# Minibinder variants against a bacterial biotin ligase

The target was biotin--[biotin carboxyl-carrier protein] ligase from Alphaproteobacteria.

Target sequence: MSQAWPVHHLGTIDSTNSEAKRRAAAGAIADCWLVAEQQSAGRGRLQRAWISPPGNLFATALFREPGGMAVAIRLPFAAALAVSDVAVQLAPGTDARLKWPNDVRIDGAKLSGILIETGSHADSVWVAAGIGINVSHVPDSAGQSATCIAALRGDTAVTTDMVLEALRAAFARRLEQARGGFASLRTDWLERAEGLGATIRVTAAGEPIEGVFEDMDASGALVLRLPNGVLQTIRAGDVDLVRKV

Starting minibinder: GPHITAEQAFLIRQILLMLMQNTDDEEMYKELQKLLYMFEDIYDHYLANPDDPEIKEELEEFQEKFDELKEKFPDPNFEPYYKYMDELVEEILS

Predicted complex (target, then binder):
Amino acid sequence: MSQAWPVHHLGTIDSTNSEAKRRAAAGAIADCWLVAEQQSAGRGRLQRAWISPPGNLFATALFREPGGMAVAIRLPFAAALAVSDVAVQLAPGTDARLKWPNDVRIDGAKLSGILIETGSHADSVWVAAGIGINVSHVPDSAGQSATCIAALRGDTAVTTDMVLEALRAAFARRLEQARGGFASLRTDWLERAEGLGATIRVTAAGEPIEGVFEDMDASGALVLRLPNGVLQTIRAGDVDLVRKV
Amino acid sequence: GPHITAEQAFLIRQILLMLMQNTDDEEMYKELQKLLYMFEDIYDHYLANPDDPEIKEELEEFQEKFDELKEKFPDPNFEPYYKYMDELVEEILS
Repeated sequence: MSQAWPVHHLGTIDSTNSEAKRRAAAGAIADCWLVAEQQSAGRGRLQRAWISPPGNLFATALFREPGGMAVAIRLPFAAALAVSDVAVQLAPGTDARLKWPNDVRIDGAKLSGILIETGSHADSVWVAAGIGINVSHVPDSAGQSATCIAALRGDTAVTTDMVLEALRAAFARRLEQARGGFASLRTDWLERAEGLGATIRVTAAGEPIEGVFEDMDASGALVLRLPNGVLQTIRAGDVDLVRKV
Repeated sequence: GPHITAEQAFLIRQILLMLMQNTDDEEMYKELQKLLYMFEDIYDHYLANPDDPEIKEELEEFQEKFDELKEKFPDPNFEPYYKYMDELVEEILS
């Protein structure tokens, strides 16, 4: 159970995922949580720069996964659900949403970043489930609106330790759910899906498609209702919000 | 002929998406995106006409392109994704 895994506090480090990968490469794969007070090389995707100051949570669950890659590839969904569980628990009344496939947002503002990394371990895999949650500091997200737990609560009493404790419990539940298959994750994901019932824009094969986001099917594909009423399944692509200036 | 379950389609899609999220190489990202679109076309074709003999040829082309990507972008952290993709495609083609 990830909730029972020891927590290693690392102070300042490049990133908790980088440390997890170093431990895995050295053969030291004991199931644990790695937590940093700040990250000196915290980065988003290729096109973003992030500042990772004290006051936010930077955590990696490092563990052996006996279910192998079949479980590991469900973990972006499970981690996103776990983060949304933390938001609902610690900031009740907020509308935590999941942007397909695994981005956690509150009223369109980014709350967290998730990065799942793996490697071979004997007959199975090791997993580094990296989860950053904005707790007391809203970072400068170039071109993206962002929020934090303290802002959602309207107070500064929340600590990274409180968020970590909630996350460890939520991740333990969602990891067990992921081990059981995709179906129940899909059900819970849809209950929190951002844009469900609204018009979204998806770029598929280089062409934008706009439609009403109606469903995510059993294969993980988005189901759009086009303006002509036809249902179209999108199994791959980049989802963009329909923006009004 | 090949048989593609919804679960296998989900797994293939997720492997490609997770590799795209984890790579910081722009060329690899673009090649993964092309593979993702290629698989989408194959699976749509399969769902429309599962007995079409072209499905096998399309999957074999996908497998060949993924093999080329693996050779171009070796990385110990990507190896579990590469291995699992191979297993899934071989299972579908068997």

All structures and binding outcomes described here were predicted by computer, not measured.

## Helix 4 and the end of helix 1

Trial 1 was P80F, in binder helix 4, where Pro80 rested against the target's Met69, Gly119 and Ser120. The mutation was predicted to weaken binding, so the starting design remained the current lead. Phe80 could not be placed reliably. Its large ring may not have fitted a spot that suited compact proline.

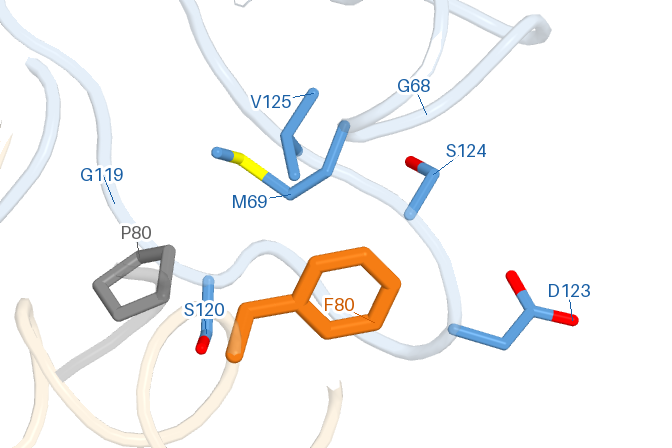
P80F near target Met69, Gly119 and Ser120, with the old side chain gray, the new one orange and target residues blue. In every panel, a dashed line is a polar contact in that particular model; the text goes by what most predictions agree on, which may be fewer bonds.

Trial 2, Q21S, shortened binder Gln21 in helix 1, which hydrogen-bonded to the backbone of target Ile114. The variant was predicted to bind about as well as the current lead and was not kept. Ser21 only grazed target Arg45, Leu46 and Leu115. The hydrogen bond was perhaps dispensable, or offset by new contacts with target Glu117 and Thr118.

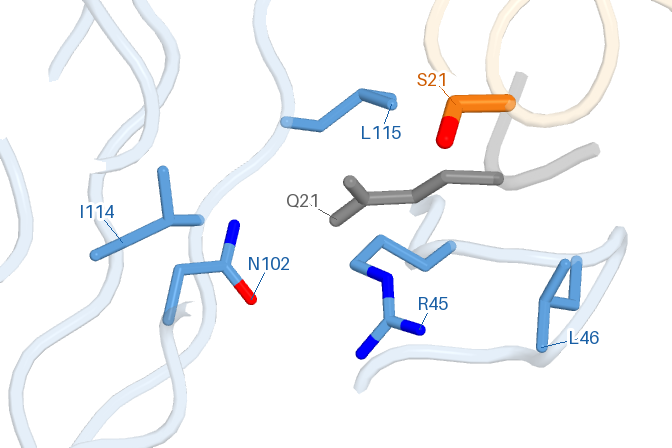
Q21S with target Arg45, Leu46, Ile114 and Leu115.

## Around target Arg235 and Ser219

In trial 3, Y43E replaced binder Tyr43 in helix 2, which lay against target Arg235. Computed affinity came out about the same, and the current lead stood. Glu43 kept that contact and added a salt bridge, whose benefit may have been cancelled by the cost of stripping water from the charges.

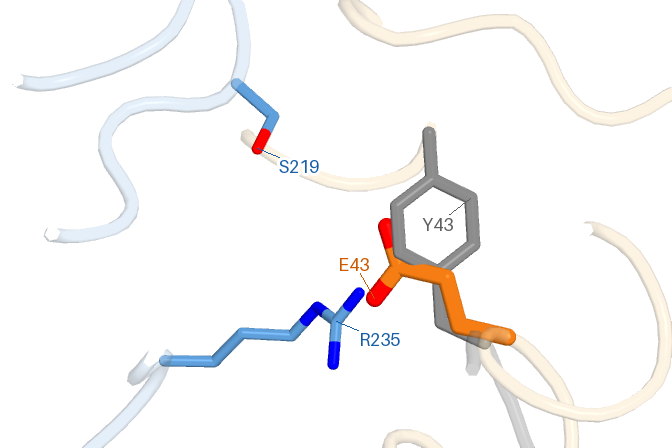
Y43E with target Ser219 and Arg235.

Trial 4, Y43F, removed only the hydroxyl of that tyrosine beside target Arg235. It left predicted binding essentially unchanged and was set aside. Phe43 still leaned on the arginine, suggesting that the hydroxyl contributed little.

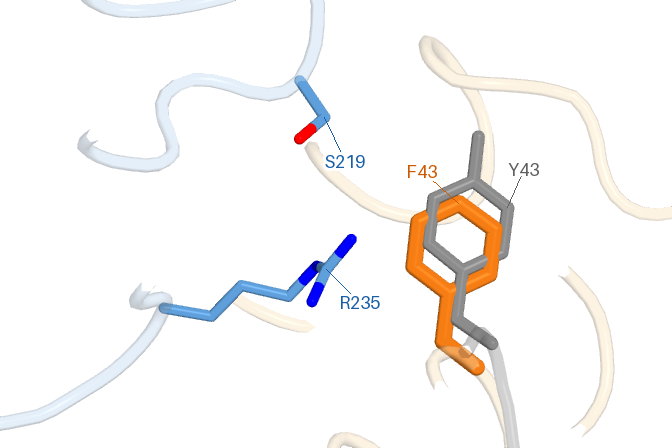
Y43F with target Ser219 and Arg235.

Trial 5 was D44A, at the neighbouring binder residue, Asp44, which formed a salt bridge with target Arg235. The variant was modelled as about equal to the current lead, which stayed. Ala44 made no lasting target contact, so the salt bridge appeared to be worth little.

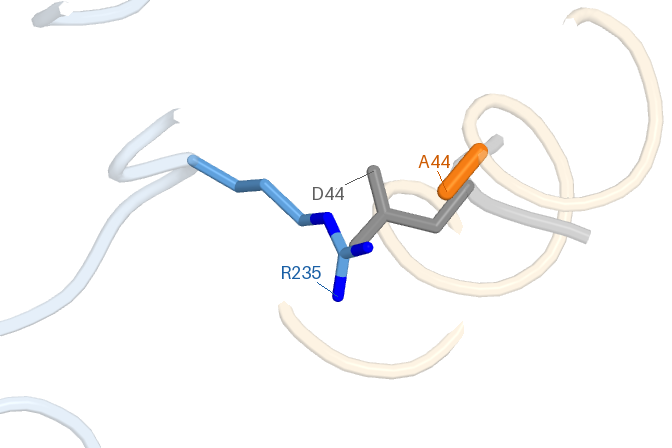
D44A with target Arg235.

In trial 6, A6P changed binder Ala6, early in helix 1, which brushed target Ser219. Predicted affinity held level, and alanine was retained. Pro6 only skimmed target Ala218 and Ser219. Proline is often tolerated in a helix's first turn, which may explain the outcome.

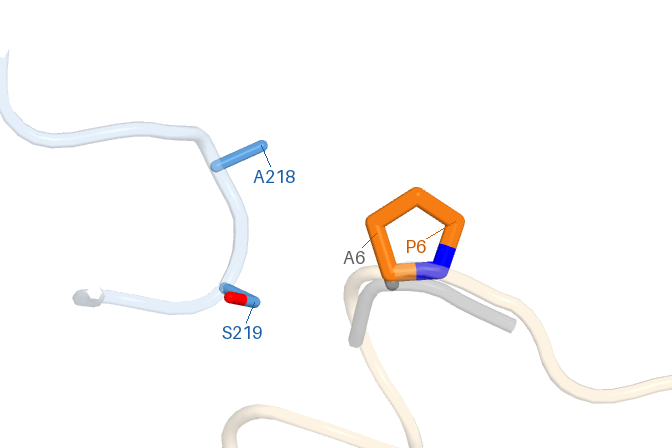
A6P with target Ala218 and Ser219.

Trial 7, D44V, exchanged the binder aspartate paired with target Arg235 for a branched hydrophobic residue. It made no clear difference to modelled binding and was not adopted. Val44 had only glancing contact with target Thr233 and Arg235, again suggesting that the charge pair was optional.

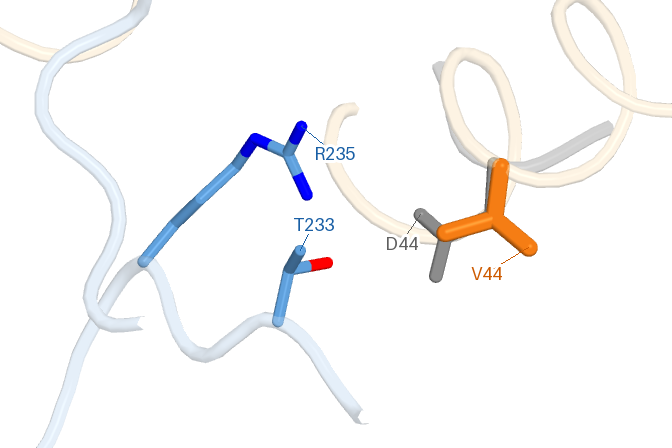
D44V with target Thr233 and Arg235.

Trial 8, E40R, reversed the charge of binder Glu40 in helix 2, which sat against target Arg235. Versus the current lead, this was predicted to be the weaker binder, and it was dropped. Arg40 hardly met Arg235, and binder Phe10 lost contact with target Arg74. Repulsion between Arg40 and Arg235 was a plausible cause.

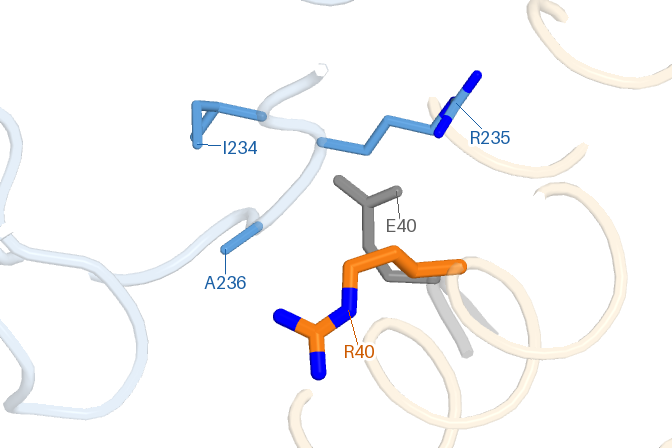
E40R with target Ile234, Arg235 and Ala236.

## The edge near target Arg45, Leu46 and Gln47

Trial 9, Q21D, put an acid in place of binder Gln21, the hydrogen-bond partner of the target's Ile114 backbone. Predicted affinity turned out higher, and the variant became the current lead. Asp21 lay against target Arg45 and formed a salt bridge with it, while its backbone hydrogen-bonded to that of target Leu46. Binder Ile15 also gained contact with target Ile73. Since serine had made no difference, the negative charge probably mattered more than the shortening.

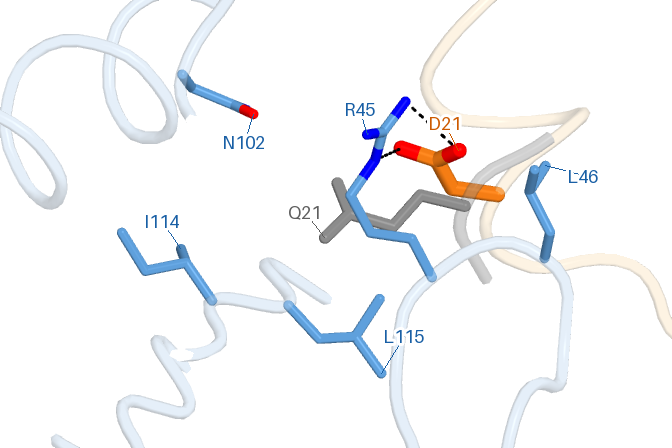
Q21D with target Arg45, Leu46 and Ile114.

In trial 10, T23D altered binder Thr23, in the loop after helix 1, which lightly touched target Gln47. The mutation weakened predicted binding and was discarded. Asp23 touched Gln47 just as lightly, and binder Tyr84 lost contact with target Ile73. The local contacts did not explain the decline.

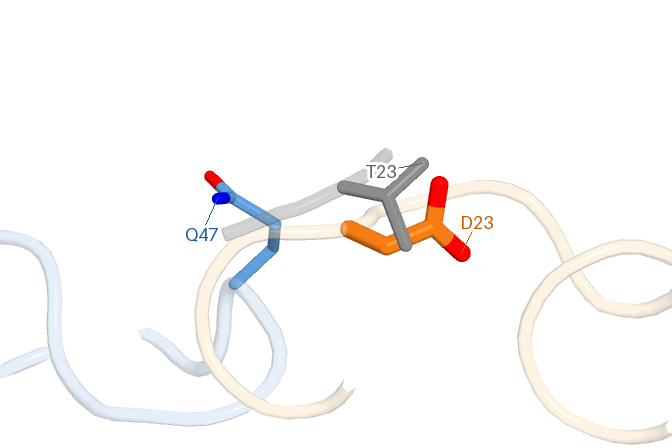
T23D with target Gln47.

Trial 11 was N22R. Binder Asn22, at the end of helix 1, hydrogen-bonded to the backbone of target Ile116 and, through its own backbone, to target Gln47. The variant was computed to bind less well than the current lead and was rejected. Arg22 lost both bonds and sat near target Lys21, so lost polar pairing and charge repulsion may both have contributed.

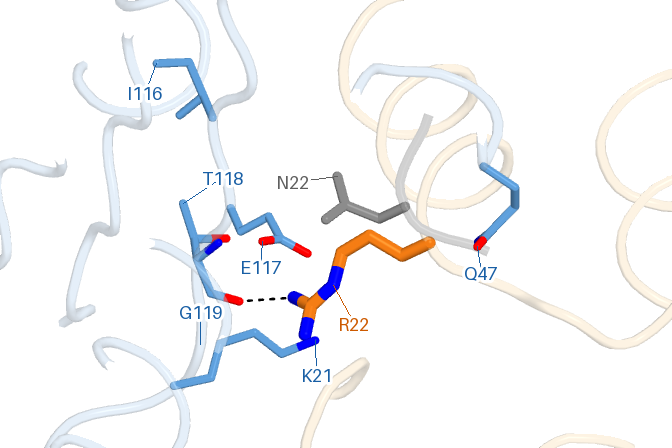
N22R with target Lys21, Gln47 and Ile116.

Trial 12, Y29V, shrank binder Tyr29 in helix 2, which rested on target Leu46. Modelled affinity was about unchanged, and tyrosine stayed. Val29 had no persistent target contact. Elsewhere the binder gained contacts with target Ala72, Leu115 and Glu117 and lost some with Ile73 and Arg74, possibly an even trade.

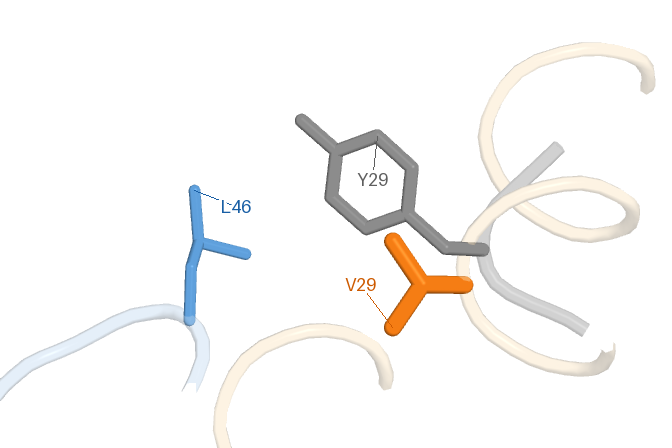
Y29V with target Leu46.

## The flanks formed by helices 2 and 4

Trial 13, D44L, placed leucine where binder Asp44 formed its salt bridge with target Arg235. It was predicted to weaken binding and was not carried forward. Leu44 only grazed target Thr233. Alanine and valine had been tolerated in the starting design, so leucine's greater bulk seemed a likelier cause than the missing charge, though the contacts did not settle this.

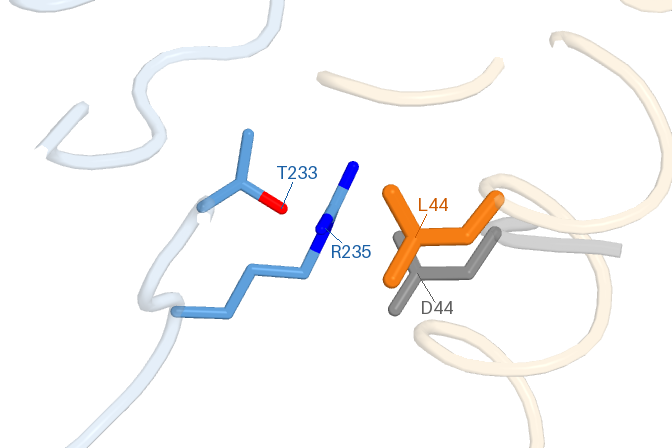
D44L with target Thr233 and Arg235.

In trial 14, Y81M replaced binder Tyr81 in helix 4, which contacted target Met69 and hydrogen-bonded to target Thr118. The variant was predicted to be a stronger binder than the current lead and took its place. Met81 kept the Met69 contact without the hydrogen bond. Binder Glu40 gained a bond to the backbone of target Ala236, while helix 1 lost some contact with target Ile73. A flexible nonpolar chain may have fitted Met69 better than a rigid ring.

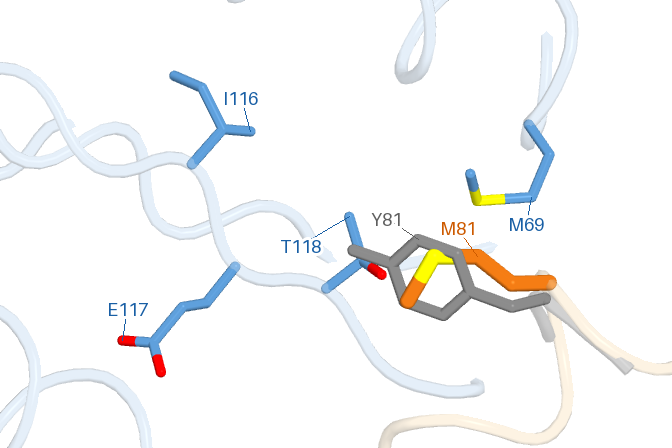
Y81M with target Met69 and Thr118.

Trial 15, E40A, trimmed binder Glu40, which now both touched target Arg235 and bonded to the target's Ala236 backbone. Computed affinity rose, and the mutation joined Q21D/Y81M in the current lead. Ala40 lost the bond but still met Arg235, and binder Tyr37 gained contacts with target Ala204 and Ala236. A small, helix-favoring residue probably let helix 2 settle better against these target loops.

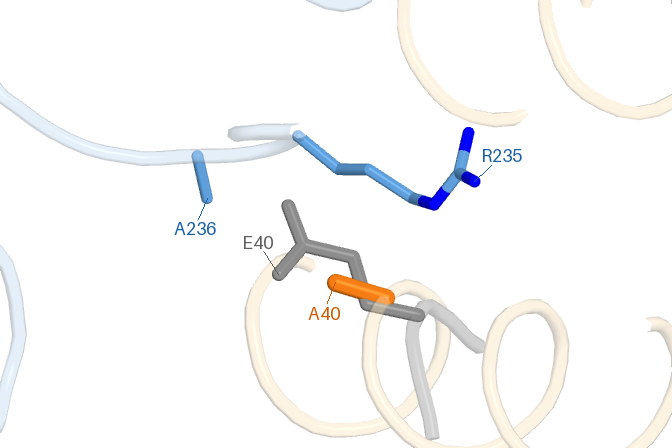
E40A with target Arg235 and Ala236.

## The loop after helix 1 and the patch around target Met69 and Ile73

Trial 16 was T23I, at binder loop residue Thr23, which by then had no stable target contact. The mutation weakened modelled binding and was left out. Ile23 scarcely reached target Gln47, and the contacts offered no clear explanation. With aspartate also disfavored, threonine may have been supporting the loop's own shape.

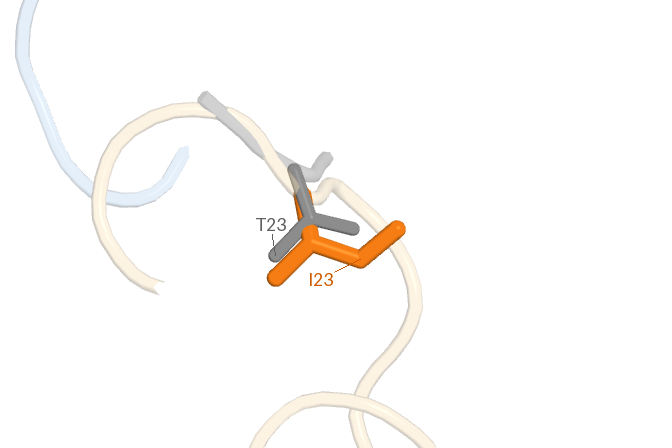
T23I, with no target residue near enough to be drawn.

Trial 17, P80T, put a polar residue at binder Pro80, then nestled against target Met69, Gly119 and Val125. The variant was predicted to be far weaker than the current lead, so proline stayed. Thr80 still touched Met69 and Gly119 and hydrogen-bonded to the backbone and side chain of target Ser120, but lost Val125. Binder Asn77 and Tyr84 also parted from target Trp126 and Ala70, respectively. Proline's shape and rigidity probably seated helix 4 in a way that added hydrogen bonds could not replace.

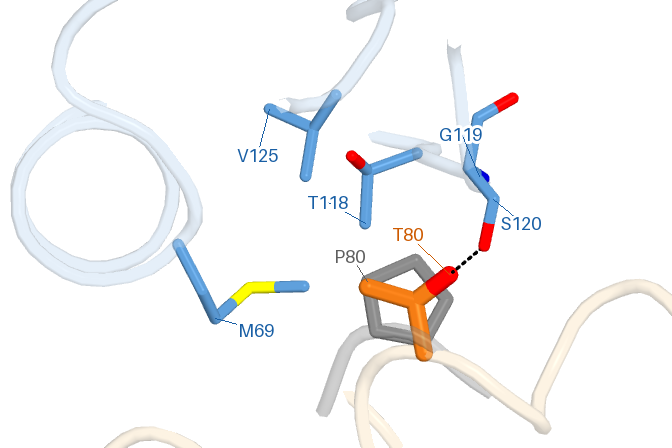
P80T with target Met69, Gly119, Ser120 and Val125.

In trial 18, L11A shortened binder Leu11 in helix 1, then in faint contact with target Ala70 and Ile73. Predicted affinity came out higher, making this the current lead. Ala11 itself only brushed Ile73, but binder Phe10 regained contact with that residue, binder Gln14 bonded to its backbone again, and binder Met18 reached target Pro76. The smaller side chain may have let its neighbours sit better. That apparently outweighed losing the salt bridge from binder Glu7 to target Arg74 and the contact of binder Ile15 with target Ile73.

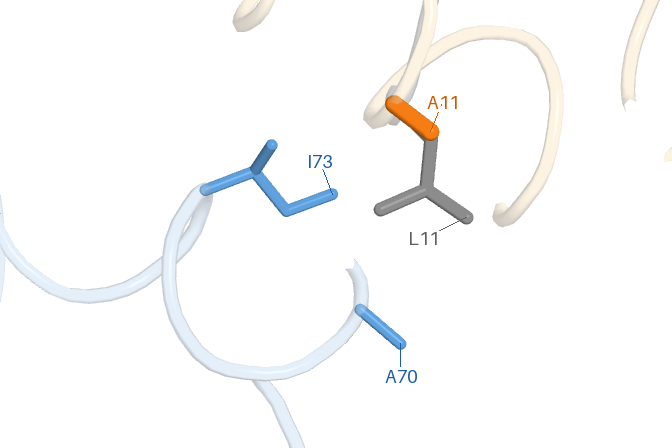
L11A with target Ala70 and Ile73.

## The whole interface

The best design was L11A/Q21D/E40A/Y81M, predicted to bind far better than the start, with a confidently modelled interface.

Final sequence: GPHITAEQAFAIRQILLMLMDNTDDEEMYKELQKLLYMFADIYDHYLANPDDPEIKEELEEFQEKFDELKEKFPDPNFEPMYKYMDELVEEILS

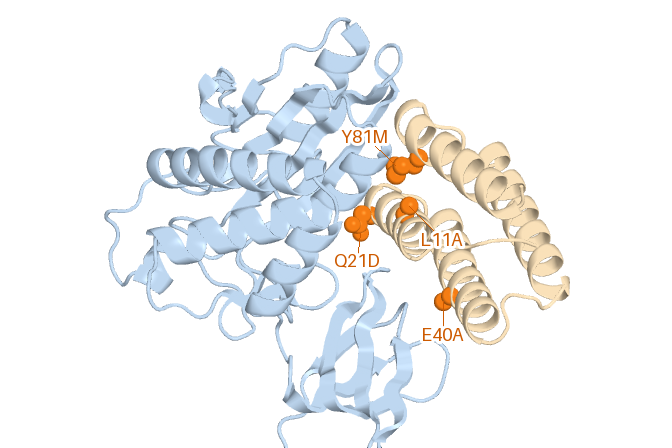
The final complex, with the target pale blue, the binder pale orange and the side chains that differ from the start as orange spheres.

The predictions favored a largely nonpolar core on helix 1. Binder Phe10 lay against target Ile73, Arg74, Phe77, Phe182 and Ser219, and binder Met18 against target Ile73, Pro76 and Ile116. Binder Arg13, Gln14 and Asn22 added hydrogen bonds to the target's backbone. Of these binder positions only 22 was varied, so the others' importance was inferred from structure alone.

Around that core, the predictions preferred small alanines at binder positions 11 and 40, flexible methionine at 81 and compact proline at 80, the last two facing target Met69. They also preferred aspartate at 21, although its salt bridge with target Arg45 was not among the final design's contacts. Binder positions 6, 29 and 43 tolerated the substitutions tried.

The predictions argued against arginine at binder positions 22 and 40, near positive target residues, against leucine at 44, and against replacing binder Thr23 or Pro80. Extra polar bonds did not reliably raise predicted affinity, and a side chain that let its neighbours fit often seemed more valuable.